# Side-chain changes in a minibinder against an anti-anti-sigma factor

The target is an anti-anti-sigma factor from Saccharothrix.

Target sequence: MNGVPEQHSPLSTRCRCEVRQGNARACIAVTGEIDLSNAEELARVVVDALRVHRPQRLRLDLDGVTFLGAAGARALLQGRIEADREGCALEIGSAGTRVEKVLALCGVRADPLPSGVRSGSV

Starting binder sequence: PFYVMIRLKGGDNDNKIKEVFEVKAEQTPEEALNDLLKIKKKLNKKKLKKLKKKFKKYDGKVILVEVFYFDENGELVVYTIEFKKEE

In silico complex, binder last:
């Protein structure tokens, strides 16, 4: 993986957490492109937020996302599945039209959620 | 059925999805991946030209191909293959 990085797409995340009346709520604002080069990094950011803050609700703000590939959608779905396992209500905010299409095709907004995710390397 | 998403990178303002399309079950996802791997191993100007011809409005240096589908267990499976022009 790390010894021969292809092009590393830009990704920025900003996580905020607040507690109101005993209820923890977290928000991760994501900016940039989400593809294979950074999908696992995004998945870790989501999982870390769940573990560190143990929020009842977690919002992913995708307003700043300019590209979403299927690898990125897989990472987001992985985050939704993990949040569900933790009892956290994960909300994915609205996104641009093309990002929404990828979210829909990959089941990220599905109810019920897909049972899991996996990836292969070729 | 499975889906193929193709991104052309390296051009001006062209980091966006170019095409996402569903592929009928004439091929399994594994067969489609094998075809793409053969192209990658033996990539030359002729094969690259065929790929670029399908996506005429983009002339960047990198073609990213993602194959994705839901398997028999309902899990999302994603494979990604990158085609990069030799320099």
């Amino acid at each position: 993986m790390n010894g021969v990085p292809e092009q590393h797409s830009p990704l920025s995340t900003r996580c905020r957490c607040e507690v109101r009346q005993g209820n923890a709520r977290a928000c991760i604002a994501v900016t940039g492109e989400i593809d294979l080069s950074n999908a696992e990094e995004l998945a870790r950011v989501v999982v870390d937020a769940l573990r560190v803050h143990r929020p009842q609700r977690l919002r992913l703000d995708l307003d700043g996302v300019t590209f979403l590939g299927a690898a990125g959608a897989r990472a987001l779905l992985q985050g939704r599945i993990e949040a569900d396992r933790e009892g956290c209500a994960l909300e994915i905010g609205s996104a641009g039209t093309r990002v929404e299409k990828v979210l829909a095709l990959c089941g990220v907004r599905a109810d019920p959620l897909p049972s899991g995710v996996r990836s292969g390397s070729v | 059925p499975f889906y193929v998403m193709i991104r052309l990178k390296g051009g001006d303002n062209d980091n966006k999805i170019k095409e996402v399309f569903e592929v009928k079950a004439e091929q399994t996802p594994e067969e489609a991946l094998n075809d793409l791997l053969k192209i990658k191993k033996k990539l030359n100007k002729k094969k690259l030209k065929k790929l670029k011809k399908k996506f005429k409005k983009y002339d960047g240096k990198v073609i990213l191909v993602e194959v994705f589908y839901f398997d028999e267990n309902g899990e999302l499976v994603v494979y990604t293959i990158e085609f990069k022009k030799e320099e």

Every structure and binding outcome described here comes from prediction, and none has been measured.

1. The first step makes Y69E, N73S and V78Y in the starting design, and computed binding goes down sharply. In the original binder, Tyr69 grazes target Arg118 and Asn73 forms a backbone hydrogen bond to Ser115. Val78 sits against target Ala70 and Arg74 while pairing its backbone with Arg118 and Gly120. The variant has no reliable pose. A tyrosine may crowd the valine's site, but the three changes cannot be separated.

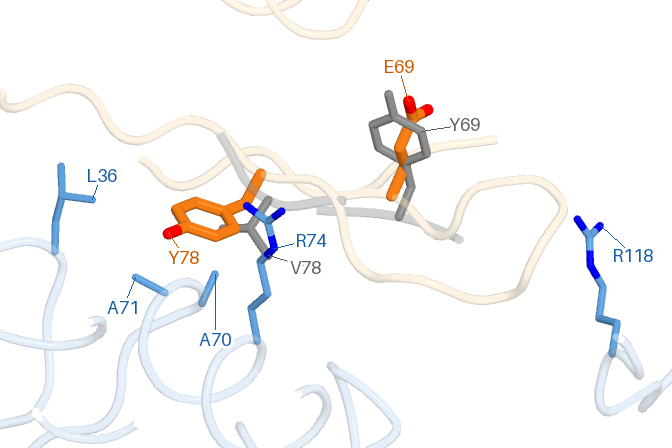
V78Y and Y69E near target Leu36, Ala70, Ala71, Arg74 and Arg118, with old side chains in gray, new ones in orange and target residues in blue. These views use one predicted model apiece and draw its polar contacts as dashes; the text follows the consensus of the predictions, so the two can differ.

2. E22P leaves the modelled interface about as good as before. Neither residue at this second-strand position holds a contact with the target. Binder Lys9 loses its salt bridge to target Asp35, and binder Arg7 approaches the like-charged target Arg14, at no evident cost. The starting design remains the current lead.

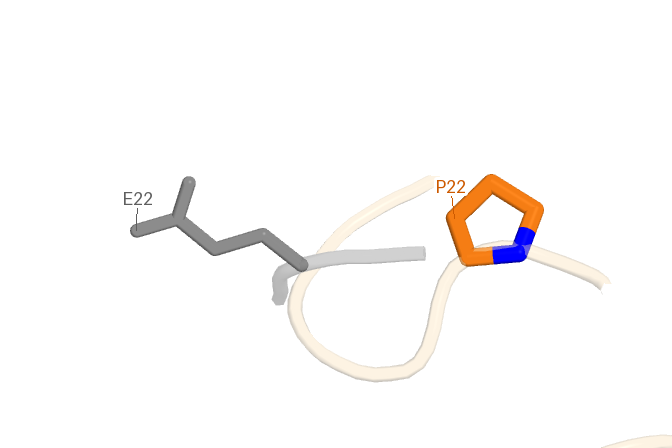
E22P, with the old binder laid onto the new pose and no target residue near enough to draw.

3. With K16Y, I17M and F68E, the modelled interface deteriorates badly. Binder loop residues Lys16 and Ile17 originally lie by target Arg98, with Ile17 also against Phe67. On the third strand, binder Phe68 covers target Ala70, Leu105 and Cys106. No dependable pose emerges afterwards. Putting a carboxylate on that nonpolar patch is a plausible cause, although the loop changes may contribute.

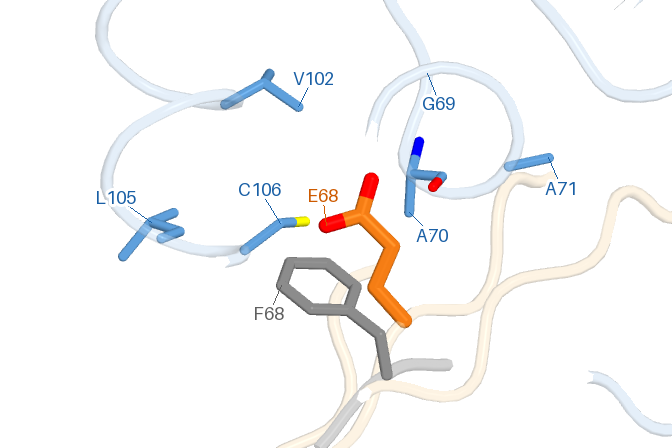
F68E laid onto the earlier pose, among target Gly69, Ala70, Ala71, Val102, Leu105 and Cys106.

4. E75Y and L76D together bring a large fall in computed binding. Both lie on the binder's fourth strand, where Glu75 forms a salt bridge with target Arg118. Leu76 nestles against target Arg74, Leu77 and Cys106 and pairs its backbone with Gly116 and Arg118. The complex can no longer be modelled with confidence, perhaps because aspartate is costly to bury and poorly suited to a strand.

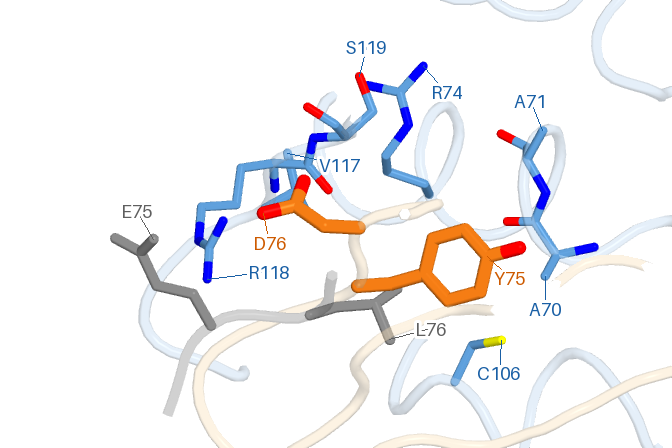
E75Y and L76D laid onto the earlier pose, near target Ala70, Arg74, Cys106 and Arg118.

5. F68M is made alone, and computed binding drops steeply. The phenylalanine's contacts with target Ala70, Leu105 and Cys106 give way to an uncertain pose. Methionine is also nonpolar, so hydrophobicity alone appears insufficient here. Its flexible chain may define the binding surface less well.

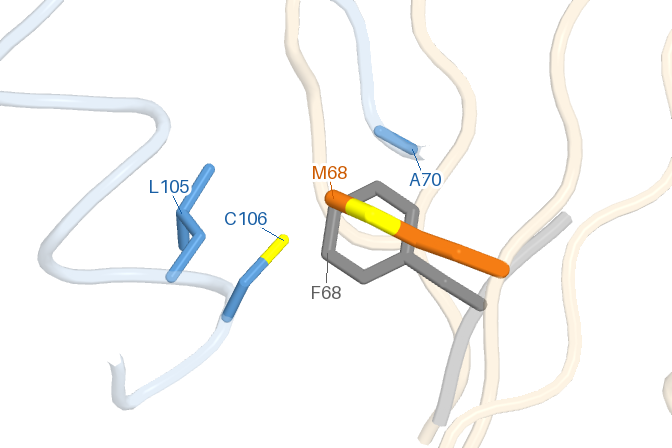
F68M beside target Ala70, Leu105 and Cys106.

6. The modelled interface improves with D59K. This reverses a charge in a binder loop, where neither aspartate nor lysine has a lasting contact with the target, so the contacts do not explain the gain. The variant becomes the current lead.

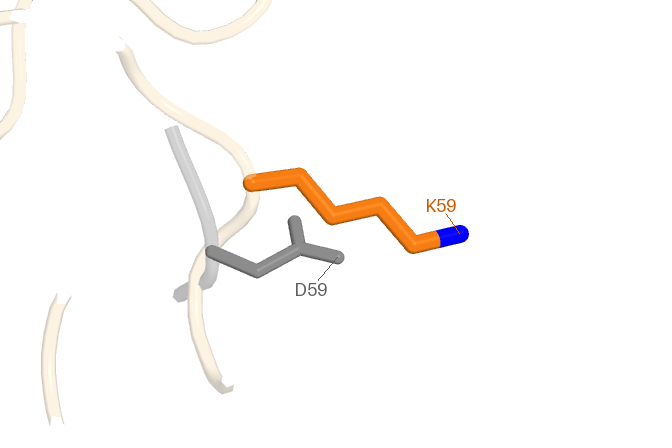
D59K, with no target residue near enough to draw.

7. K18G, G60A and E86N follow, and computed binding goes up. Binder Lys18 rests against target Phe67 and Arg98, which Gly18 only brushes. Binder Ile17 now leans on Arg98, while Tyr79 loses touch with target Ser121. The loop positions 60 and 86 stay clear of the target. Removing a positive charge beside Arg98 may help, but its effect is not isolated. All three changes are kept.

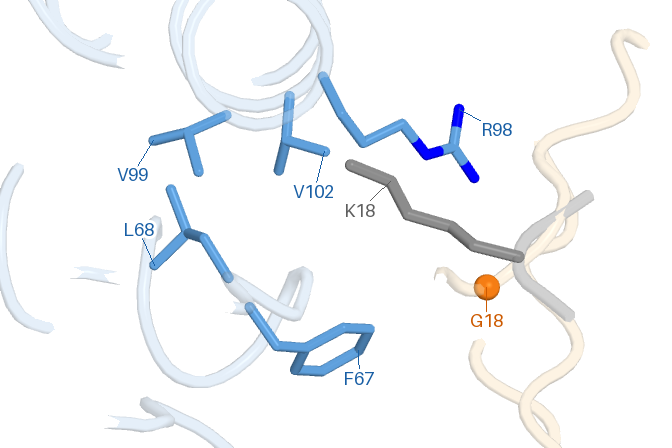
K18G near target Phe67, Leu68, Arg98, Val99 and Val102.

8. After M5L, D14I and I17E, the modelled interface improves. On the binder's first strand, Met5 reaches target Phe67, Gly69 and Val102, whereas Leu5 keeps only Phe67. In the adjoining loop, Ile14 gives up the aspartate's faint contact with target Glu33, and Glu17 only skims Phe67 and Arg98. Binder Val78 gains a backbone hydrogen bond to target Arg74. One possible benefit is a better charge match, with an acid removed near Glu33 and another added near Arg98. The three changes enter the current lead together.

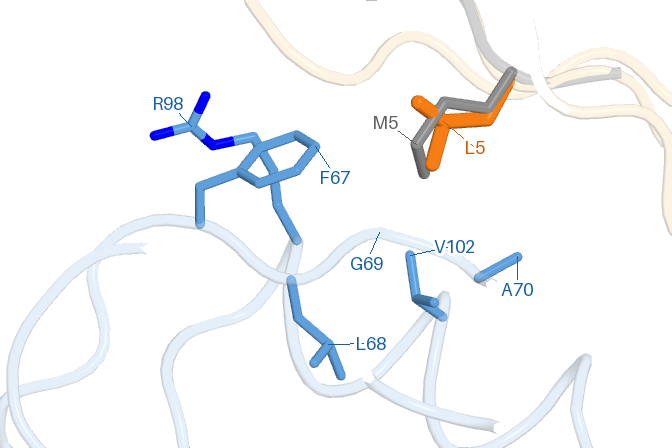
M5L near target Phe67, Leu68, Gly69, Ala70, Arg98 and Val102.

9. Computed binding goes down heavily with Y69T and T80E. Binder Thr69 lacks the tyrosine's light contact with target Arg118, while Glu80 still lies against target Leu36, as the threonine does. The pose shifts, breaking the salt bridges from binder Lys9 to Asp35 and from binder Asp71 to Arg118, and parting binder Phe70 from Pro114. An acid beside Leu36 and near Asp35 may be unwelcome, or Tyr69 may support the binder's sheet.

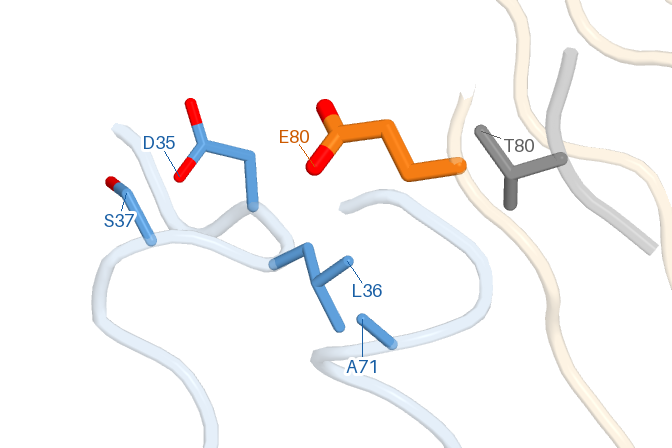
T80E near target Asp35, Leu36, Ser37 and Ala71.

10. The single change L33S makes the modelled interface deteriorate severely. Leu33, in the binder's helix, only just reaches target Val122, and serine makes no stable contact. So small a loss hardly accounts for the result. The leucine may instead be needed for the binder's own hydrophobic packing.

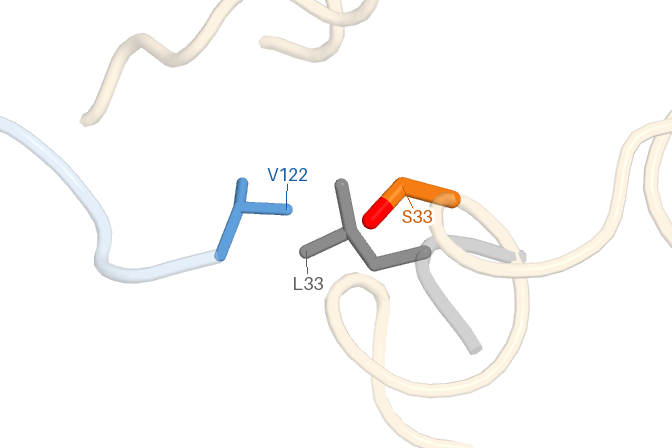
L33S near target Val122.

11. V62L, F68Y and I81V lower computed binding by a wide margin. Binder position 62 is away from the target in both forms. Tyr68 retains target Ala70 and Cys106 but loses Leu105, and Val81 lacks the isoleucine's contact with target Val122. Hydrogen bonds from binder Gly74 to Ser115 and from Val78 to Arg74 also disappear. The added hydroxyl may suit the nonpolar patch poorly, though it is not tested alone.

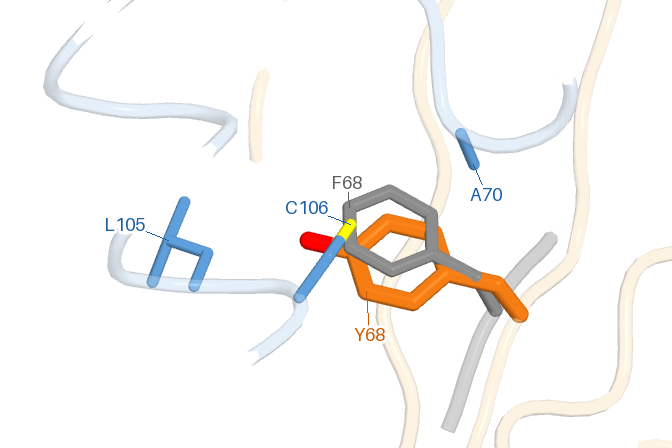
F68Y beside target Ala70, Leu105 and Cys106.

12. When L5F, L76I and V77T are combined, the modelled interface deteriorates greatly. In the current lead, binder Leu5 meets target Phe67, Leu76 fits against Arg74, Leu77 and Cys106, and Val77 lies along Arg118. The variant cannot be placed with confidence. Although each change is chemically modest, the extra bulk, altered branching or new hydroxyl could disturb a close fit.

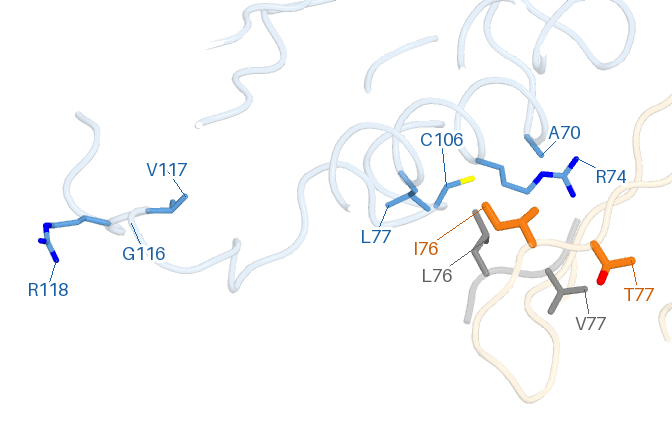
L76I and V77T near target Arg74, Leu77, Cys106, Gly116, Val117 and Arg118.

13. V23G and L64V raise computed binding. Neither binder position, one in a loop and one on the third strand, engages the target before or after. Binder Glu75 even loses its salt bridge to target Arg118, which suggests that this pairing is dispensable. The contacts offer no reason for the gain, and both changes are carried forward.

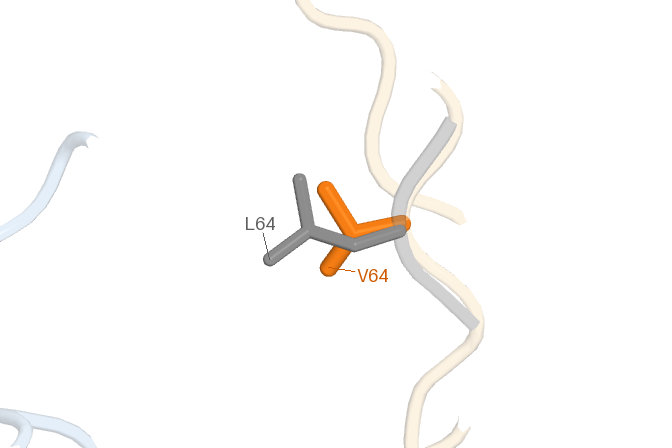
L64V, with no target residue near enough to draw.

14. With N73S and I81K, computed binding falls a long way. In the turn before the binder's fourth strand, Ser73 lacks the backbone hydrogen bond that Asn73 makes to target Ser115. Position 81 now has no persistent target contact as either isoleucine or lysine. The turn may depend on asparagine's backbone preferences, or the lysine may upset packing within the binder.

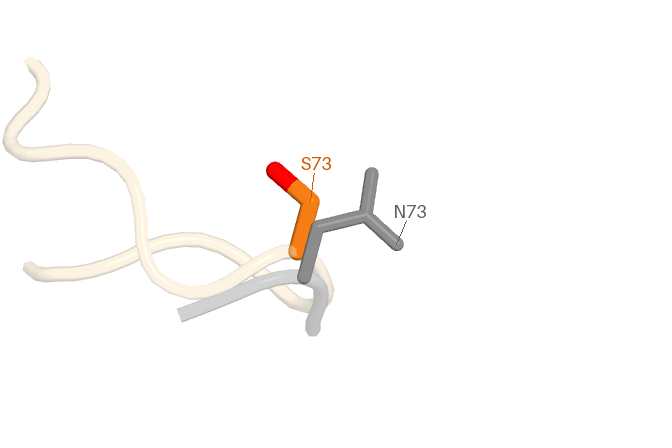
N73S, with no target residue near enough to draw.

15. R7Y is tested alone, and the modelled interface deteriorates. Arg7, on the binder's first strand, forms salt bridges with target Glu33 and Asp35 and lies against Phe67. Tyrosine preserves only the Phe67 contact. Binder Leu5 moves from Phe67 to Gly69, and Ile14 settles against Glu33 and Phe67. These new contacts apparently fail to make up for the lost charge pairing.

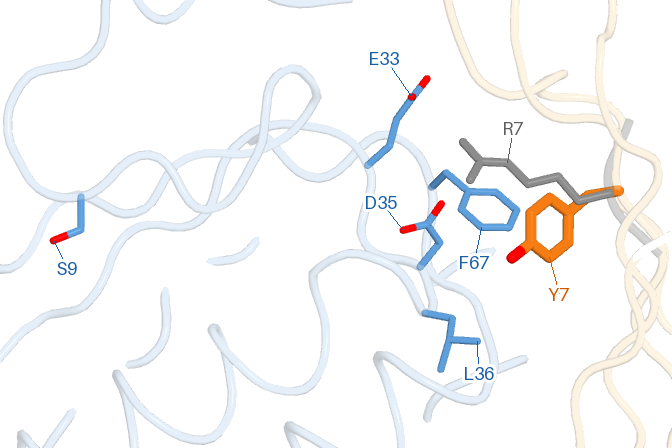
R7Y near target Ser9, Glu33, Asp35, Leu36 and Phe67.

16. E19Q and F68V leave computed binding essentially unchanged. Binder Gln19 comes just within reach of target Arg98, and Val68 keeps Leu105 while giving up Ala70 and Cys106. Binder Leu5 shifts from Phe67 to Val102 and Leu105, Val20 also meets Leu105, and Gly74 loses a hydrogen bond to target Ser115. In this setting a ring at position 68 is not essential, perhaps because valine is rigid and suits a strand while its neighbours take over some packing. The current lead stands.

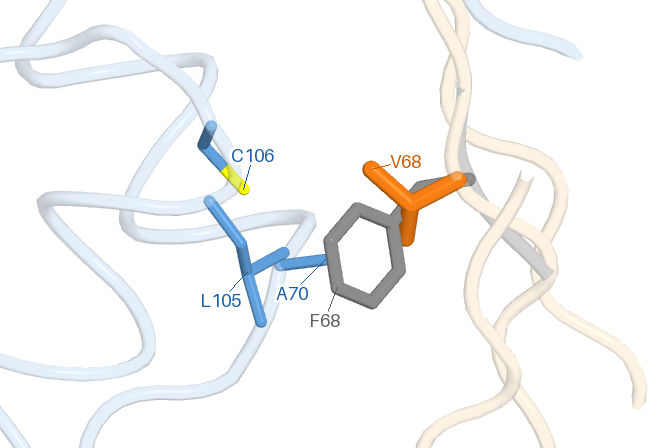
F68V beside target Ala70, Leu105 and Cys106.

17. K9R and N73L send computed binding far down. Beforehand, binder Lys9 pairs with target Asp35 and Asn73 hydrogen-bonds to Ser115, and afterwards no trustworthy pose is found. Since arginine keeps the positive charge, disruption of the turn by leucine is a reasonable suspect, but neither change is isolated.

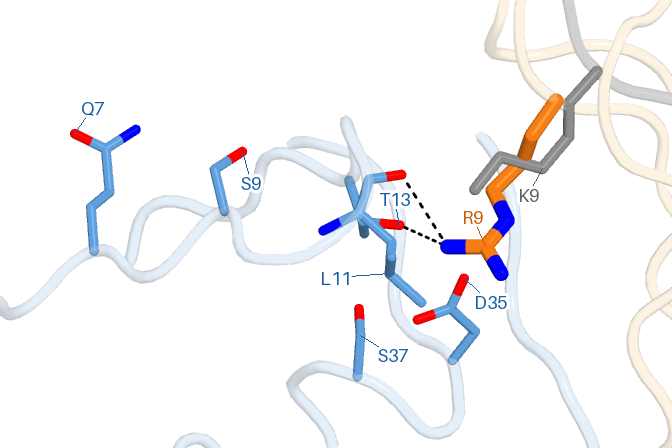
K9R near target Gln7, Ser9, Leu11, Thr13, Asp35 and Ser37.

18. The modelled interface deteriorates drastically with E75D, V78K and I81V. Binder Glu75 touches target Gly116, and Ile81 has no firm target contact. Val78 fits against target Ala70 and Arg74 and pairs its backbone with Arg118 and Gly120. The variant's pose is unresolved. Lysine would bring a long, positive side chain up to Arg74, and like the earlier tyrosine it may be too large, although both come with other changes.

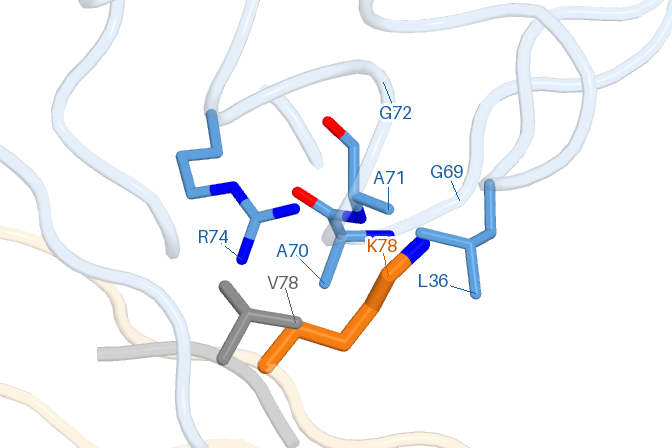
V78K laid onto the earlier pose, near target Leu36, Gly69, Ala70, Ala71, Gly72 and Arg74.

The best design is the one from step 13, carrying M5L, D14I, I17E, K18G, V23G, D59K, G60A, L64V and E86N. Its interface is predicted with confidence, and its computed binding is far better than that of the starting design.

Final binder sequence: PFYVLIRLKGGDNINKEGEVFEGKAEQTPEEALNDLLKIKKKLNKKKLKKLKKKFKKYKAKVIVVEVFYFDENGELVVYTIEFKKNE

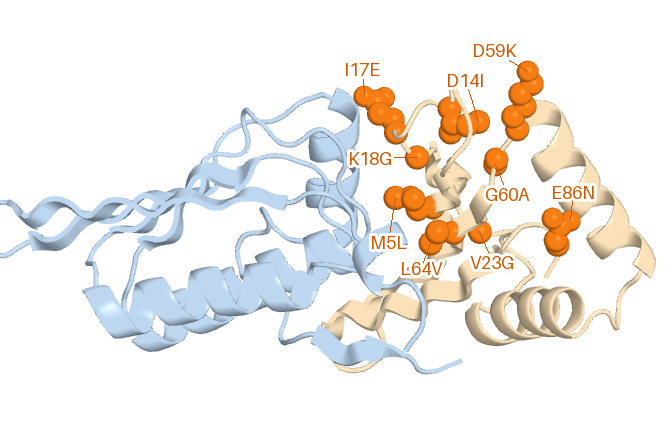
The final complex, with the target in pale blue, the binder in pale orange and side chains that differ from the start as orange spheres.

Against this target, the predictions favor a binder strand that pairs with the target's backbone from Ser115 to Gly120, through binder Gly74, Leu76 and Val78. They favor leucine at 76 against target Arg74, Leu77 and Cys106, a compact nonpolar residue at 78 against Ala70, and asparagine in the turn at 73. The evidence for these positions comes from combined changes.

Beside this strand, target Ala70, Leu105 and Cys106 appear to want a firm nonpolar partner at binder position 68. Phenylalanine serves, valine is tolerated alongside E19Q, and methionine fares badly. Binder Tyr3 and Phe70 extend the packing over Leu105 and Pro114, Leu5 meets Phe67, and Thr80 meets Leu36.

The favored polar contacts are binder Arg7 with target Glu33 and Asp35, supported by Lys9 with Asp35, Asp71 with Arg118, and Glu66 with the backbone of Ala70 and Ala71. The loop facing target Arg98 does well with glutamate at 17 and glycine at 18.

The predictions argue against removing the charge at binder position 7, placing charges at 68, 76, 78 or 80, enlarging 78, or making Leu33 small and polar. The gains all leave the paired strand's sequence intact, and several arise away from the target, so the binder's own structure may matter alongside its contacts.